# Fitting a minibinder to the helical face of a CsoR regulator

The binder covered a mostly helical surface on a CsoR family transcriptional regulator from unclassified Lachnospiraceae. Hydrophobic side chains ran along this face, bordered by lysines on one helix and acidic residues on the other.

Target sequence: MEENSLTQTEQHEHHHSHSHTHDEKEIRAIINRVSRSIGHLQKVKSMLEEGEDCSDVLIQMMAVRSELKSTGKLLLKEHMEHCMVEAVAEKDEESIDKLEKAIDMFVND

Starting binder, 83 residues: SKHKLSAFELRFLILREFVFAKLKADPKDLRPAWNISRPKIKEMRKIKDPKEQAKAAEEILKFAKEEIAKAIAAKEAREKAAQ

All structures and binding effects were computed, not measured. Each variant was built on the best design so far, called the reference, and compared with it. Below, residues numbered up to 45 are the binder's, and those from 69 onward are the target's.

## The hydrophobic face and its acidic border

With F20Y in helix 1, the binder was predicted to be about as tight a partner as before. Phenylalanine had rested against target E81, whereas tyrosine hydrogen-bonded to it and reached K77 and M80. The extra contacts brought no clear benefit, and F20 stayed.

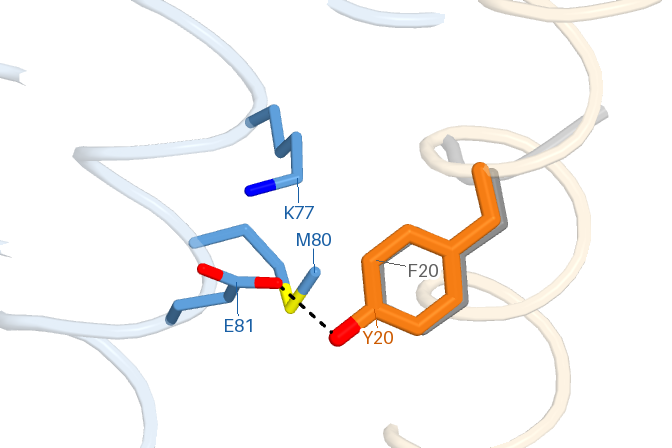
F20Y beside target K77, M80 and E81, with the old side chain gray, the new one orange and target residues blue. The close-ups each come from a single predicted structure, whose polar contacts are dashed; the text counts only contacts that most of the models share.

For the variant R11Q/L15Y/W34Y, predicted affinity was far lower. R11 had paired with target E93, D97 and E100, while L15 and W34 both lay against E100 and I103. No reliable binding arrangement emerged. Lost charge and crowding were plausible causes, but could not be separated.

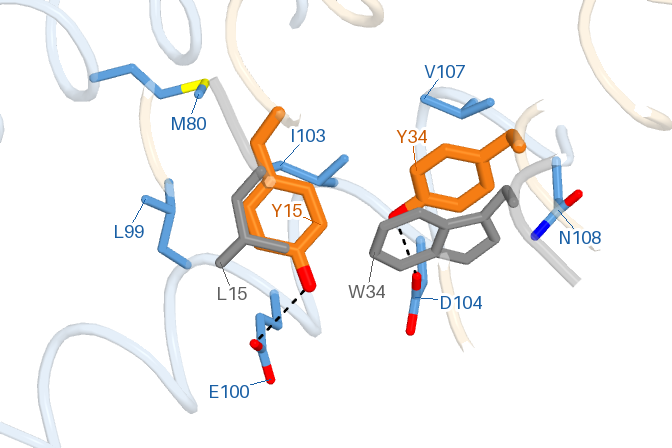
W34Y and L15Y near target L99, E100, I103, D104 and V107.

F8K, R11N and I41N together weakened predicted binding. K8 hydrogen-bonded to the target backbone at A89 and K91 but gave up contacts with D92, E93 and I96. N11 lost the arginine's salt bridges, a likely cost, while position 41 only grazed E100 before and after.

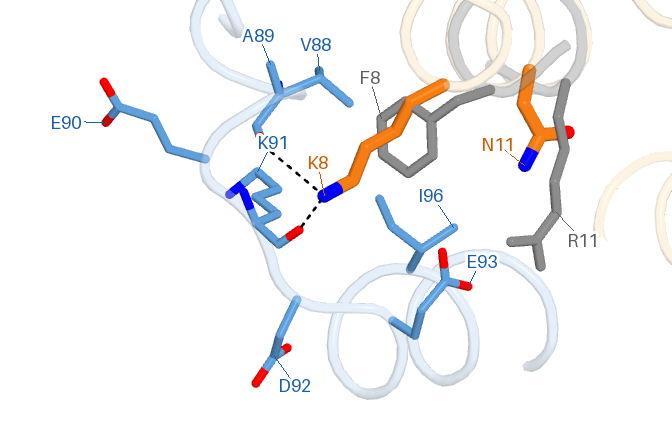
F8K and R11N beside target V88 through E93 and I96.

Carrying F12G, the binder was expected to be a looser partner. The ring had covered target M80, M84 and V88, and glycine only brushed the methionines. It probably left that hydrophobic patch uncovered and may also have destabilized helix 1.

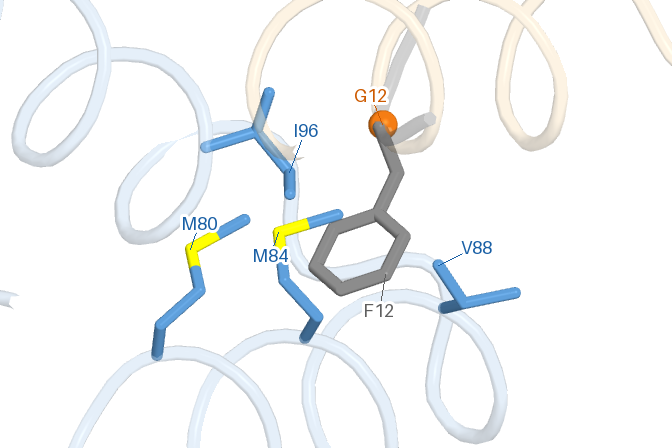
F12G opposite target M80, M84, V88 and I96.

The modelled affinity of F8L/L15K/R16K fell far below the reference, with no dependable placement on the target. F8 had met the target loop around K91, L15 had touched L99 and I103, and R16 had leaned on M80. Burying a charge at position 15 was one suspect, though it was not tested alone.

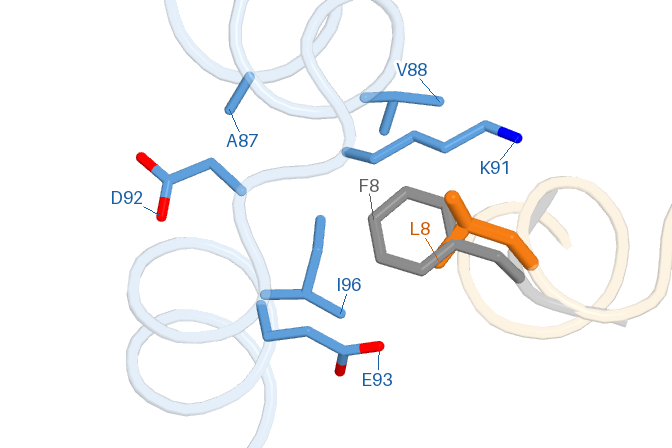
F8L, overlaid on the reference pose, near target V88, K91, E93 and I96.

R45Q in helix 2 left predicted binding essentially unchanged and was not kept. Glutamine lost the salt bridges to target E93 and D97 and found no lasting replacement, suggesting that these peripheral pairs were dispensable.

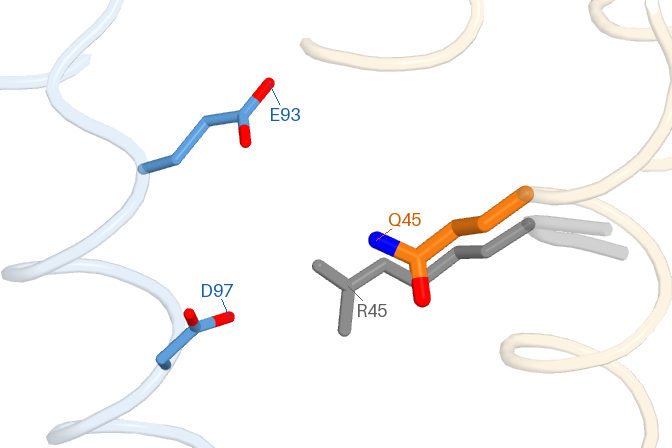
R45Q beside target E93 and D97.

## The target's C-terminal end and the area around I103

With E9I, R31N and R45N, the binder became a far looser partner in the prediction, and its position was uncertain. E9 had only skimmed target V88, but R31 had hydrogen-bonded to the backbone of V107 and D109. Since losing R45's salt bridges had been tolerated, R31N was a reasonable but unproven cause.

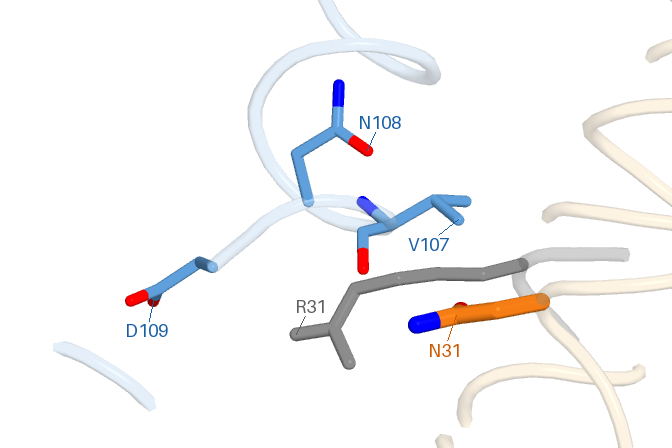
R31N beside target V107, N108 and D109.

Variant P27F had a computed affinity similar to the reference and was not carried forward. Proline had touched target V107, and phenylalanine added K73, L76 and F106. However, binder K22 lost F106 and L23 lost K77, which may have cancelled the gain.

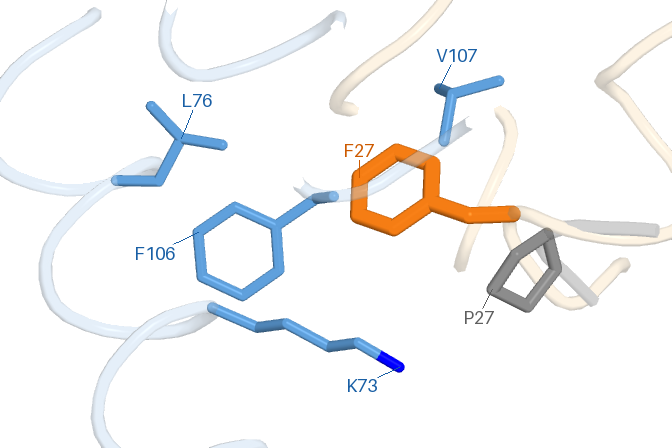
P27F among target K73, L76, F106 and V107.

F18L greatly weakened predicted binding, leaving no trustworthy model of the complex. F18 had made only glancing contact with target I103, so the contacts did not explain the loss.

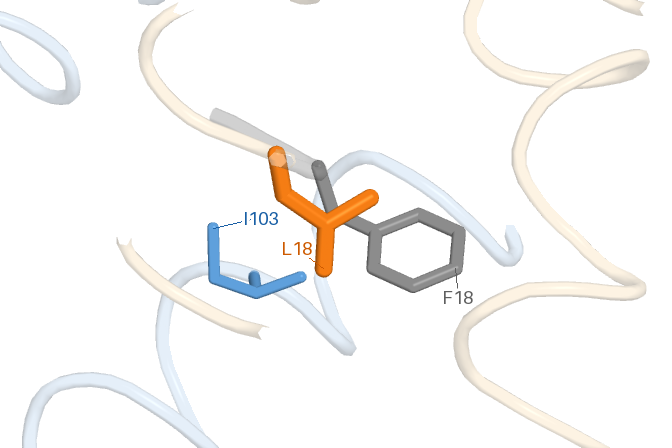
F18L next to target I103.

F18A also made the binder a much looser predicted partner, without a settled binding mode. Because neither leucine nor alanine could replace it, the ring beside I103 may have supported the binder's own fold or positioned its neighbors.

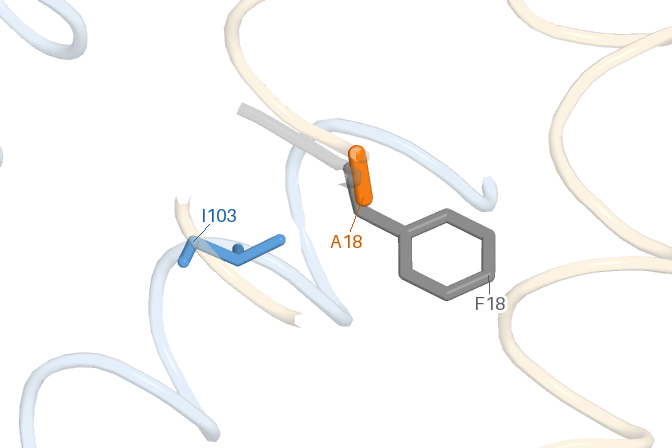
F18A next to target I103.

## The acidic helix and the adjoining loop

For R31K/R38K/R45K, computed affinity was lower despite the conserved charges. K31 touched target N108 instead of bonding to the backbone, K38 kept D104 but lost E100, and K45 kept D97 but lost E93. Arginine's broad guanidinium group can bridge several acceptors, which lysine apparently could not match across this set.

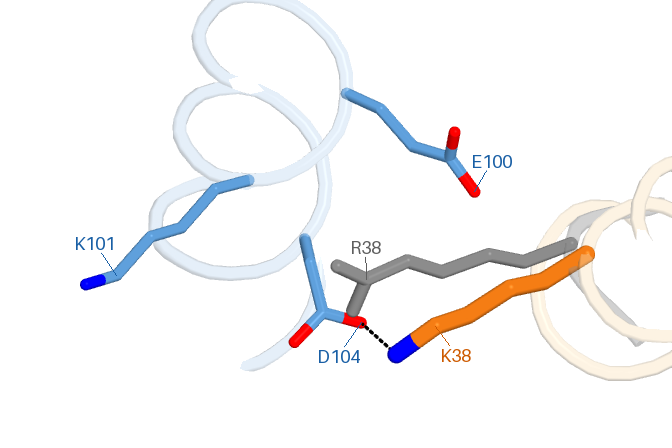
R38K near target E100, K101 and D104.

R11H weakened modelled binding. Histidine still touched target I96 but made none of the salt bridges to E93, D97 and E100. This single substitution suggested that the acidic cluster needed a long, positive side chain, consistent with the variants containing R11Q and R11N.

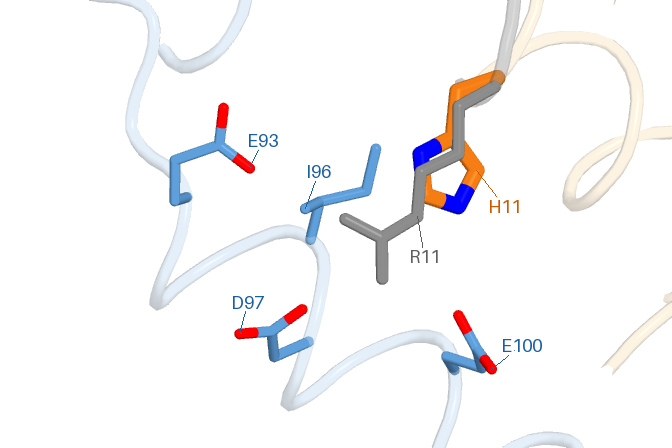
R11H facing target E93, I96, D97 and E100.

Given F8E, E9Q and L15N, the binder was expected to be a far looser partner and could not be placed reliably. E9 had contributed little contact, but F8 and L15 had covered target V88, I96, L99 and I103 between them. Polar replacements probably suited that surface poorly.

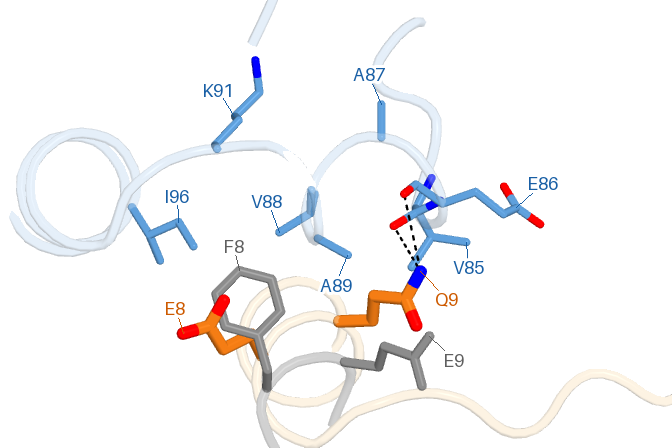
F8E and E9Q near target V85 through A89, K91 and I96.

F8I, K22F and R38K together strengthened predicted binding, and this variant became the reference. F22 retained the lysine's contacts with target L76 and F106, added I103 and V107, and hydrogen-bonded through its backbone to K73. I8 kept only K91 and E93, and K38 only D104. The added hydrophobic coverage at position 22 may have outweighed those losses, but no variant isolated it.

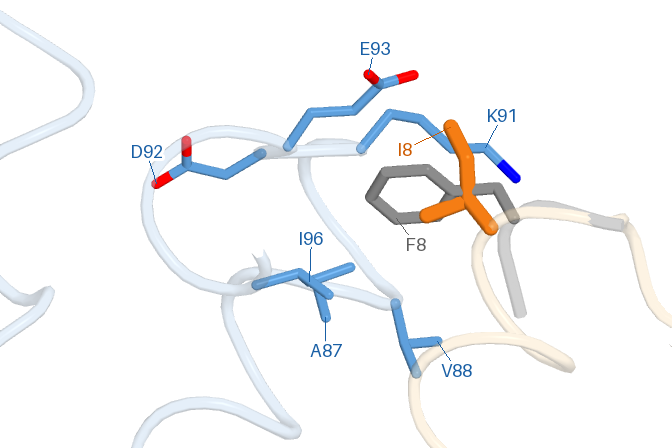
F8I near target V88, K91, D92, E93 and I96.

Variant L15P had lower predicted affinity than this new reference. Proline stayed against target L99 and E100 but no longer reached I103. Lacking a backbone NH, it probably also strained helix 1, and leucine was retained.

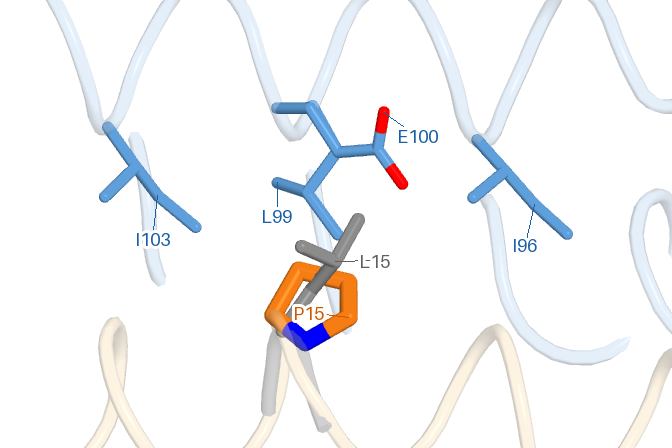
L15P opposite target I96, L99, E100 and I103.

## The lysine-rich edge and the helix across from it

With P27D, the binder was predicted to be a tighter partner, and the substitution was carried forward. In the reference, proline had only lightly touched target K69, F106 and V107. Aspartate formed salt bridges with K69 and K73, and binder N35 regained a hydrogen bond to N108. Charge pairing seemed more useful here than the bulk of P27F, although that was tried on an earlier reference.

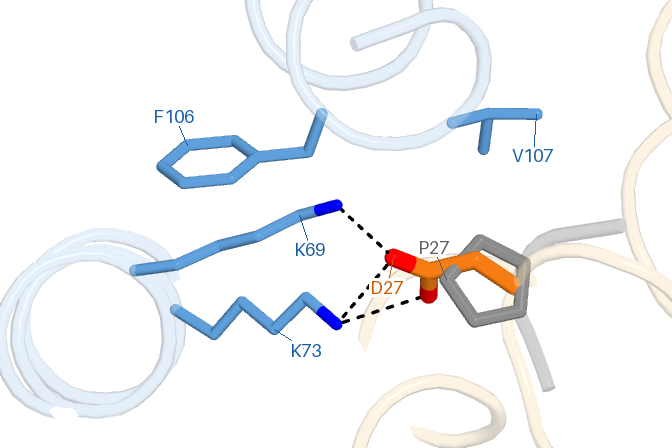
P27D near target K69, K73, F106 and V107.

F22L strengthened modelled binding and joined the reference. Leucine kept target K73 and F106, with a backbone hydrogen bond to K73, but released I103 and V107. Meanwhile, binder L23 gained K73 and L74, and I8 gained I96. A smaller, still hydrophobic side chain may have let helix 1 settle more closely.

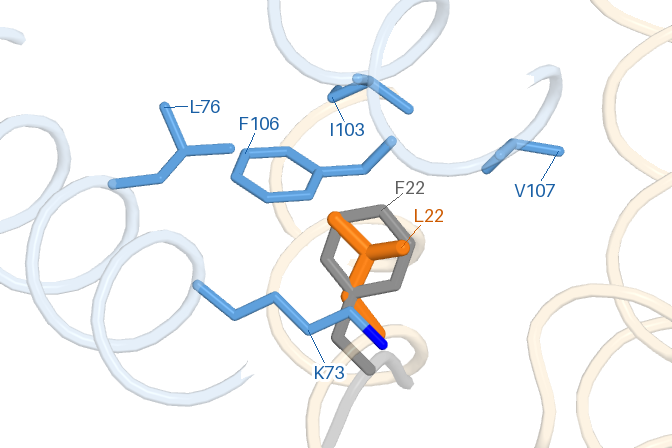
F22L among target K73, L76, I103, F106 and V107.

For K38Q, predicted affinity was similar to the reference, so lysine stayed. Glutamine exchanged the salt bridge to target D104 for a hydrogen bond to E100, apparently an even trade.

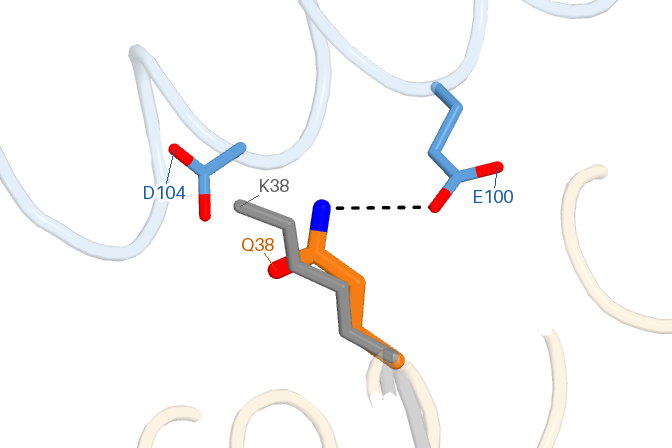
K38Q beside target E100 and D104.

## The whole interface

The best design carried F8I, K22L, P27D and R38K. It was predicted to bind far better than the start, with a confidently modelled interface.

Final sequence: SKHKLSAIELRFLILREFVFALLKADDKDLRPAWNISKPKIKEMRKIKDPKEQAKAAEEILKFAKEEIAKAIAAKEAREKAAQ

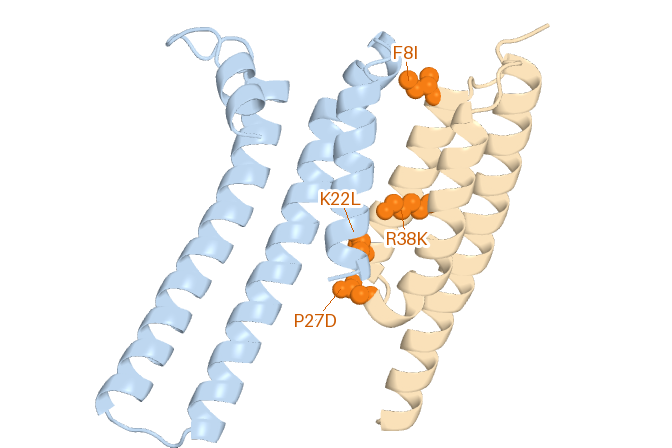
The final complex, with the target pale blue, the binder pale orange and side chains that differ from the start as orange spheres.

The predictions favored a hydrophobic face on binder helix 1: a large side chain at 12 over target M80, M84 and V88, leucine at 15 against L99 and I103, and leucine at 22 beside F106. They also favored keeping F18, despite its modest contact. On helix 2, W34 covered I103 and V107 and R31 held the target's terminal backbone, though neither was changed alone.

Around that core, the predictions favored complementary charges, with arginine at 11 facing target D97 and E100, and aspartate at 27 facing K69 and K73. Binder positions 38 and 45 tolerated glutamine, and 20 tolerated tyrosine. The changes to avoid were glycine at 12, proline at 15, smaller side chains at 18, loss of the charge at 11 and, judging only from combined substitutions, polar or charged residues at 15.